The target is a DUF4625 domain-containing protein from Fluviicola, possibly just one domain of it. The site lies mainly on strands, flanked by loop and helix residues, and the binder is a nanobody.

Target sequence: MNKMVRKIGFMSVIAVLLVMGSCKKKDPSILKVFVRSANNELVNNAKVILIADVDSEPATPAYVDTVQSNSSGFATFDMQEFFDLLGKKETTGYFDVLVKKDTSEGSGYIRCRAHITNVITINLN

Starting nanobody: EVQLVESGGGLVQPGGSLRLSCAASGVTFRANEMGWFRQAPGKGREFVATHLRVDDFGRTNYADSVKGRFTISRDNAGNSVYLQMNSLRAEDTAVYYCLFRRLRTPSRTESGDYWGQGTQVTVSS

Backbone model:
């Protein structure tokens, strides 16, 4: 009884591991925005706005998202929803990044690619 | 259903001024772009100016051909957009269409463009 139960359990574990291993192919699509003050210090709770550049070449489908920076001085955007809009053949989007904290502002522009962590730093004035 | 009411078109001499107005009704969205496109006879619809609104952020964008001559603004409620057109030229003659663009967000509202019926602007001696 114990030998047969161990054999069945072993086969089940192998089959589950093989299936799980074949399902993971792609890294997440992420944009990380670092926010720095004029003195190059970390900025917490800055409002970060991501805006697709619909006039880019190739055009980026209209999209907006807003995230606040954290205590480590960055905001993270999950780009999966945006890249789902593009379908399978397009893997790039172009975005304006706007940041505001109290009366300070900053902006930047980035080409985001699917399935990587895209990174930009925005300095506030 | 967004409805747009345009006004302010007319006939004006070169170097003159006009002010276009467009009021949106039916829906209000936290992230939208309102503005103006124009179409001369036999030509495609051409971008003129837009005002992006995301909560308390606002940003304007202008076609190169109108920078310094046209000014877009939005009322405090954000449901109306205005185009002040100064130093008008014959090449500005067109039907001007108001655009309301609902932007996609992670909250999953479909994007969509809503157009006014157009107002004629004619710049002629």
């Amino acid at each position: 009884m114990n030998k047969m139960v161990r054999k069945i359990g072993f086969m089940s574990v192998i089959a589950v591991l093989l299936v799980m291993g074949s399902c993971k192919k792609k890294d997440p699509s992420i944009l990380k925005v670092f926010v720095r003050s004029a003195n190059n210090e970390l900025v917490n709770n800055a409002k970060v706005i991501l805006i697709a550049d619909v006039d880019s070449e190739p055009a980026t489908p209209a999209y907006v998202d807003t995230v606040q920076s954290n205590s480590s001085g960055f905001a993270t955007f999950d780009m999966q929803e945006f890249f789902d809009l593009l379908g399978k053949k397009e893997t790039t989007g172009y975005f304006d990044v706007l940041v505001k904290k109290d009366t300070s502002e900053g902006s930047g522009y980035i080409r985001c690619r699917a399935h990587i962590t895209n990174v930009i730093t925005i300095n506030l004035n | 259903e967004v409805q747009l009411v345009e006004s302010g078109g007319g006939l004006v001499q070169p170097g003159g001024s006009l002010r276009l107005s467009c009021a949106a009704s039916g829906v209000t969205f936290r992230a939208n772009e309102m503005g103006w496109f124009r179409q001369a006879p036999g030509k495609g619809r051409e971008f003129v100016a837009t005002h992006l609104r995301v909560d308390d952020f606002g940003r304007t964008n202008y076609a190169d051909s109108v920078k310094g001559r046209f000014t877009i603004s939005r009322d405090n409620a954000g449901n109306s957009v205005y185009l002040q057109m100064n130093s008008l030229r014959a090449e500005d003659t067109a039907v001007y269409y108001c655009l309301f663009r609902r932007l996609r967000t992670p909250s999953r509202t479909e994007s969509g463009d809503y157009w006014g019926q157009g107002t004629q602007v004619t710049v002629s001696s």

Residues are numbered sequentially along each chain, without an antibody numbering scheme. All structures and binding effects here are computed and would need testing in the laboratory. Each variant is built on and compared with the reference, the best design so far. The first reference is the starting nanobody, which has no reliable docking position.

## Positions 52 and 56

Q: With asparagine in place of Leu52 and tyrosine in place of Asp56, is the binder predicted to attach better?

A: No, less well. Neither design settles convincingly on the target, so no contacts explain the result of these CDR2 mutations.

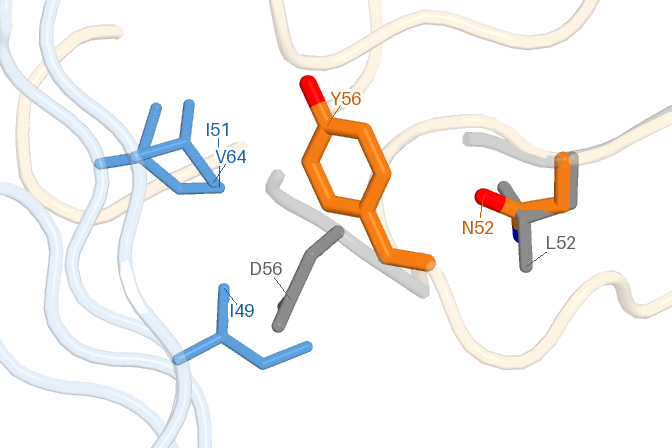
Asn52 and Tyr56 near target Ile49, Ile51 and Val64, with the old binder overlaid on the new pose; old side chains are gray, new ones orange and target residues blue. Only one of the repeated predictions is pictured each time, with dashes for its possible hydrogen bonds; the discussion ignores those that don't recur across predictions.

## Positions 31, 52 and 55

Q: Are glycine in place of Ala31, methionine in place of Leu52 and asparagine in place of Asp55 a predicted improvement?

A: No, a step backward. These CDR1 and CDR2 mutations leave the placement uncertain, and the cause is unclear.

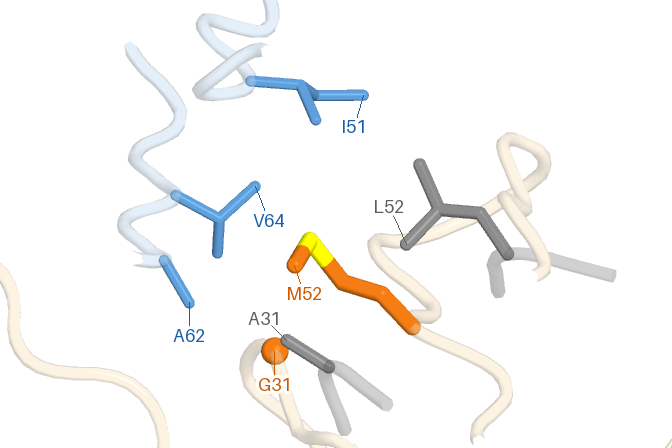
Met52 and Gly31 near target Ile51, Ala62 and Val64.

## Positions 52 and 108

Q: Weaker or stronger: the binder with glycine in place of Leu52 and histidine in place of Arg108?

A: Weaker, by prediction, again without a dependable pose. All three replacements of Leu52 fare worse, hinting that leucine suits this position, though each comes with other mutations.

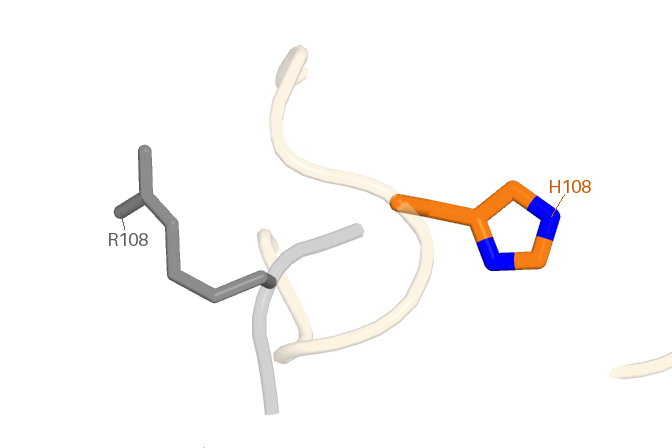
His108, with the old binder overlaid on the new pose and no target residue close enough to draw.

## Positions 54 and 108

Q: With tyrosine in place of Val54 and serine in place of Arg108, how well is the binder expected to bind?

A: Probably better than before, and this becomes the reference. A defined pose emerges, with CDR2's Tyr54 lying against target Ile49, Val64, Asp65 and Thr66. Its broad ring plausibly covers more of these strands than valine can. Ser108 in CDR3 makes no lasting contact, though removing arginine may also matter.

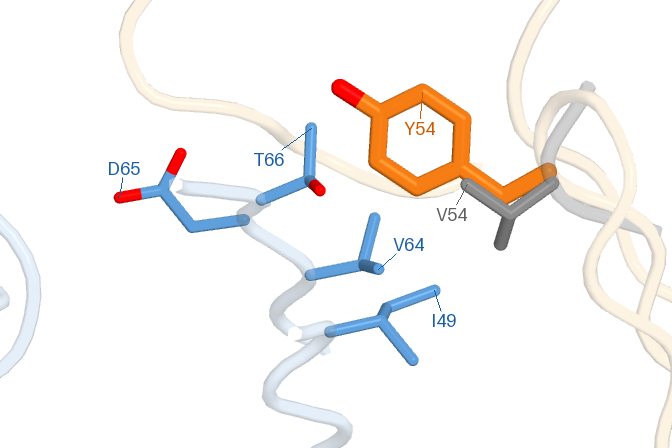
Tyr54 beside target Ile49, Val64, Asp65 and Thr66.

## Positions 31, 58 and 103

Q: Do proline in place of Ala31, threonine in place of Gly58 and tyrosine in place of Leu103 bring a predicted improvement or a regression?

A: A large improvement, and all three carry forward. In CDR3, Leu103 meets only target Val64, whereas Tyr103 spreads across target Val54, Ala62, Tyr63 and Val64. Pro31 rests against Val64, which alanine only grazes, and position 58 stays out of steady contact. Elsewhere, binder Tyr54 gains hydrogen bonds to target Thr66, including its backbone, and binder Asp55 pairs with target Lys47. Fuller coverage of this largely nonpolar patch probably helps, but the credit cannot be divided.

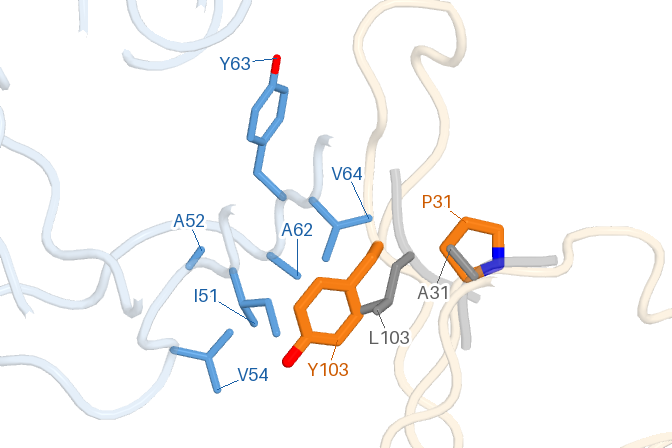
Tyr103 and Pro31 near target Val54, Ala62, Tyr63 and Val64.

## Positions 54 and 103

Q: Predicted gain, loss or no change from valine in place of Tyr54 and leucine in place of Tyr103?

A: A large loss. Restoring both original residues removes the rings that flank target Val64, and the pose becomes unreliable. Pro31, Thr58 and Ser108 are evidently not enough without the pair of tyrosines.

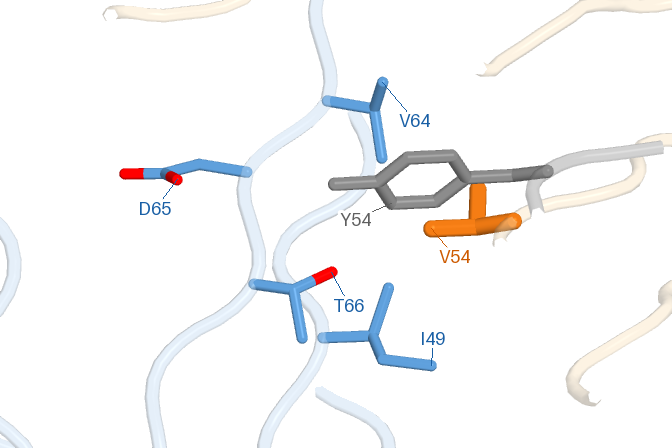
Binder Val54 near target Ile49, Val64, Asp65 and Thr66.

## Positions 56, 106 and 107

Q: Does predicted attachment improve with asparagine in place of Asp56, alanine in place of Pro106 and aspartate in place of Ser107?

A: No, it weakens. Neutral Asn56 loses aspartate's salt bridge to target Lys47. Pro106 sits against target Tyr63 and Asp65, while alanine only brushes these and nearby residues, perhaps leaving CDR3 looser. Position 107 has no steady contact either way.

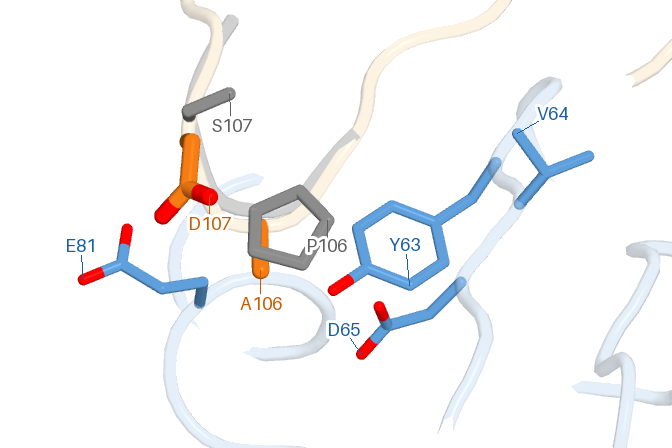
Ala106 and Asp107 near target Tyr63, Val64, Asp65 and Glu81.

## Positions 54 and 55

Q: Are tryptophan in place of Tyr54 and tyrosine in place of Asp55 predicted to beat the reference?

A: No, they are a long step backward. Tryptophan still meets target Val64 and Thr66, but loses Ile49, Asp65 and both hydrogen bonds, suggesting that an aromatic ring alone is insufficient. Tyr55 gives up the salt bridge to target Lys47. A new one between binder Arg104 and target Glu81 does not compensate.

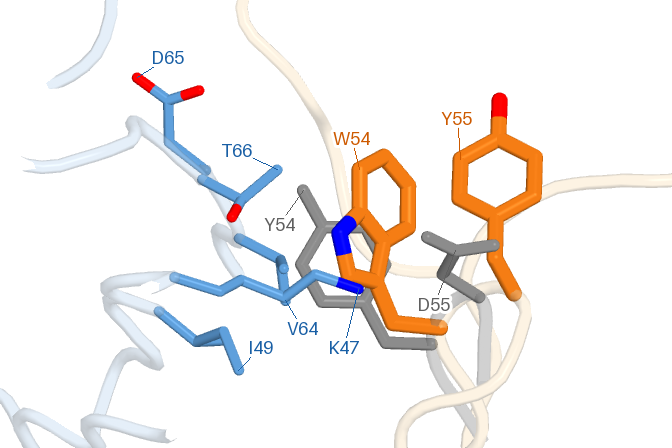
Trp54 and Tyr55 near target Lys47, Ile49, Val64 and Thr66.

## Positions 54 and 57

Q: Weaker or stronger: lysine in place of Tyr54 with isoleucine in place of Phe57?

A: Weaker in the model. Lysine still touches target Ile49 and Val64 and hydrogen bonds to Thr66, but misses that residue's backbone. Phe57 covers a hydrophobic cluster of target Ile49, Ile51 and Leu98, whereas the smaller isoleucine reaches only Ile49 and Lys47. Binder Asp55 also loses its salt bridge.

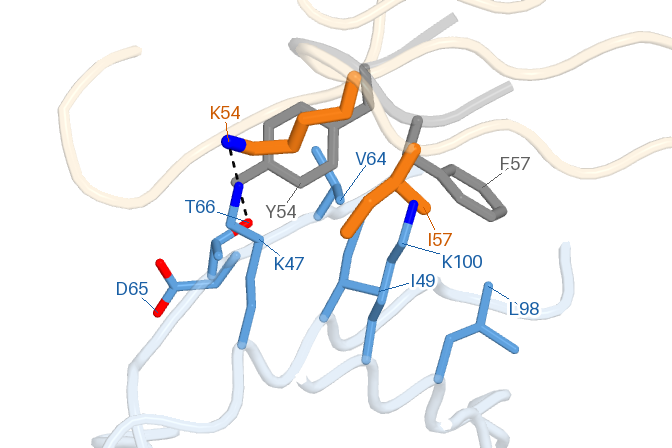
Lys54 and Ile57 near target Lys47, Ile49, Val64, Thr66 and Leu98.

## Positions 54 and 59

Q: What binding is expected with histidine in place of Tyr54 and asparagine in place of Arg59?

A: Probably poorer than before. Histidine, like lysine, keeps one hydrogen bond to target Thr66 but not the backbone one. Asn59 still touches target Ile51, yet lacks the charge for arginine's salt bridge to Asp96. CDR2's other contacts shift too: Phe57 leaves target Ile51 for Lys47 and Lys100, Asp56 gains a backbone hydrogen bond to Lys100, and Asp55 loses its salt bridge.

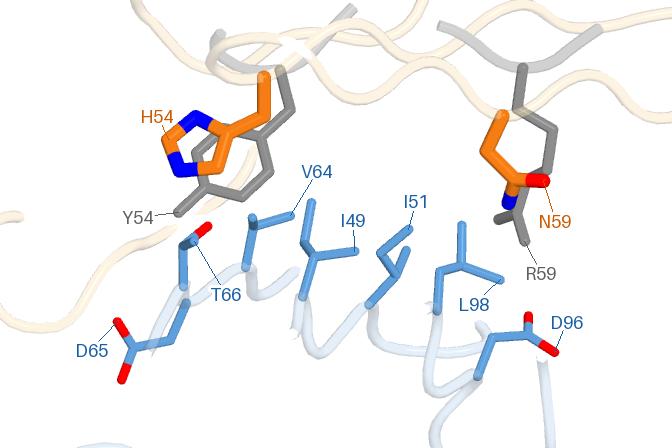
His54 and Asn59 near target Ile49, Ile51, Thr66 and Asp96.

## Positions 101 and 103

Q: Predicted improvement or regression: isoleucine in place of Arg101 with asparagine in place of Tyr103?

A: A large regression, with no trustworthy pose left. In the reference, both residues press on target Val54 and Ala62, and Tyr103 extends to Tyr63 and Val64. The shorter replacements may be unable to span this patch.

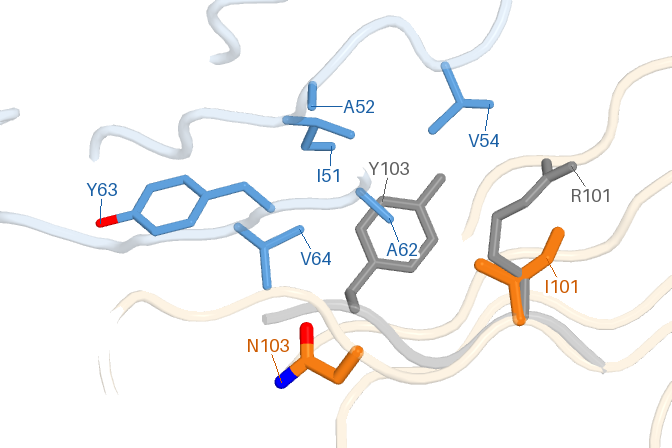
Ile101 and Asn103 near target Val54, Ala62, Tyr63 and Val64, with the variant overlaid on the earlier pose.

## Positions 31, 54 and 103

Q: Gain, loss or no change in predicted binding from leucine in place of Pro31, histidine in place of Tyr54 and arginine in place of Tyr103?

A: A large loss. Leu31 lacks proline's contact with target Val64, and His54 again misses the Thr66 backbone. Arg103 keeps target Ala62 and Val64 and hydrogen bonds to the Ala52 backbone, but gives up Val54 and Tyr63. Binder Phe57 also shifts off target Ile51, and Asp55's salt bridge breaks. One new polar bond seems a poor trade for these losses.

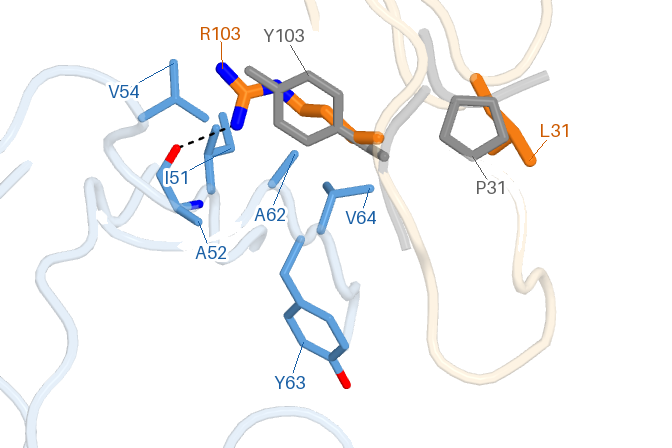
Arg103 and Leu31 near target Ala52, Val54, Ala62, Tyr63 and Val64.

## Positions 55 and 109

Q: With glycine in place of Asp55 and arginine in place of Thr109, is the binder predicted to attach better?

A: Yes, and this becomes the reference. Thr109 has no steady contact, but the long, positive arginine reaches from CDR3 to form a salt bridge with Glu81 on a target helix. Both salt bridges to target Lys47, from binder positions 55 and 56, disappear. They therefore look dispensable here, and their loss may not explain the earlier setbacks.

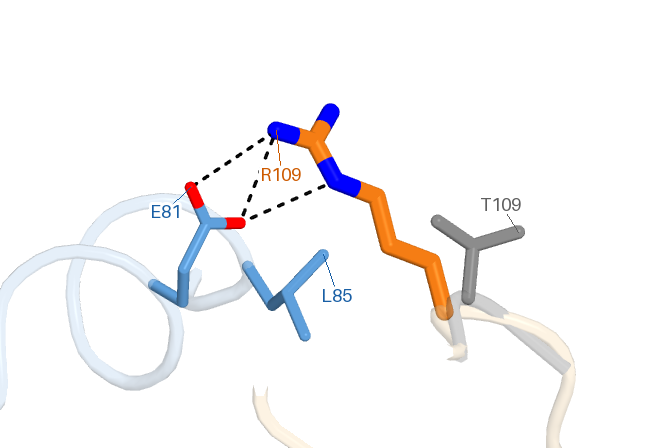
Arg109 beside target Glu81 and Leu85.

## Positions 57 and 106

Q: Are glutamine in place of Phe57 and isoleucine in place of Pro106 a predicted advance on the reference?

A: No, a major step backward, and the binder docks differently. Polar Gln57 leaves the target's Ile49, Ile51 and Leu98 for Tyr63. Ile106 moves from target Tyr63 and Asp65 to target Asp96 and Tyr109. Losing a hydrophobic anchor, proline's rigidity or both could explain the move.

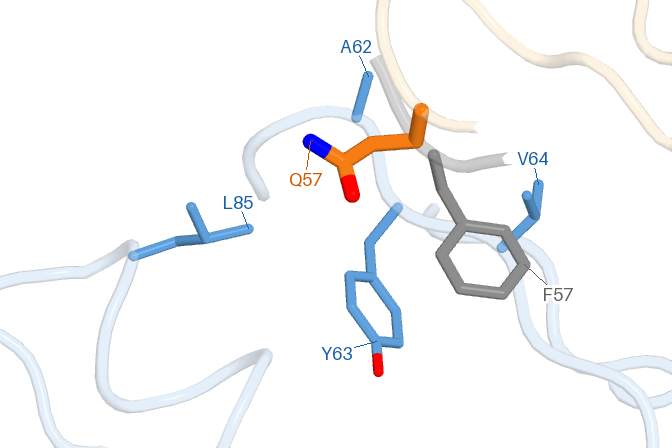
Gln57 near target Ala62, Tyr63, Val64 and Leu85, with the old binder overlaid on the new pose.

## Positions 54 and 101

Q: Weaker or stronger: proline in place of Tyr54 with threonine in place of Arg101?

A: Much weaker by prediction, and the pose is no longer dependable. Proline has no hydroxyl to offer target Thr66, and threonine probably lacks arginine's reach toward target Val54 and Ala62.

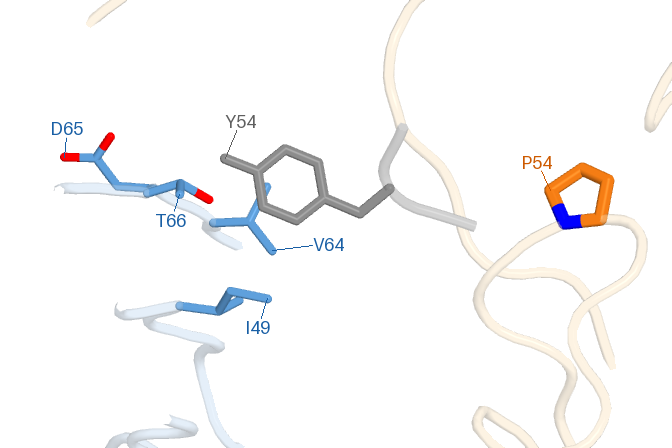
Pro54 near target Ile49, Val64, Asp65 and Thr66, with the variant overlaid on the earlier pose.

## The best design

The variant that adds Gly55 and Arg109 is best overall, with a confidently modelled interface and far better predicted binding than the start. It also carries Pro31, Tyr54, Thr58, Tyr103 and Ser108.

Final nanobody: EVQLVESGGGLVQPGGSLRLSCAASGVTFRPNEMGWFRQAPGKGREFVATHLRYGDFTRTNYADSVKGRFTISRDNAGNSVYLQMNSLRAEDTAVYYCLFRRYRTPSSRESGDYWGQGTQVTVSS

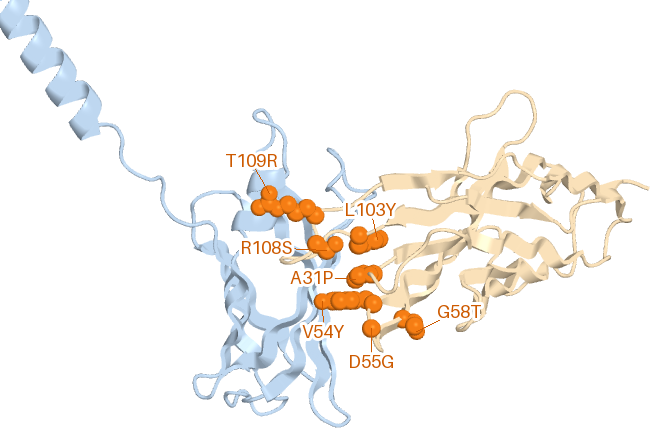
The final complex, with the target pale blue, the binder pale orange and side chains that differ from the start as orange spheres.

## What this target wants

The predictions favor tyrosines at binder positions 54 and 103, flanking target Val64, with Tyr54 also hydrogen bonding to Thr66. They favor hydrophobic Phe57 and Leu52 over the target's Ile51 region, and compact prolines at 31 and 106. Binder Arg101 rests on target Val54 and Ala62, while Arg104 pairs backbone to backbone with Ala62 and Val64. At positions 59 and 109, long positive side chains suit target Asp96 and Glu81.

Since mutations always come in groups, individual roles remain inferences. Still, the predictions argue against replacing either tyrosine, even with tryptophan at 54, against shortening Arg59 or Arg101, and against trading Phe57 or the prolines for side chains that leave their patches less well covered.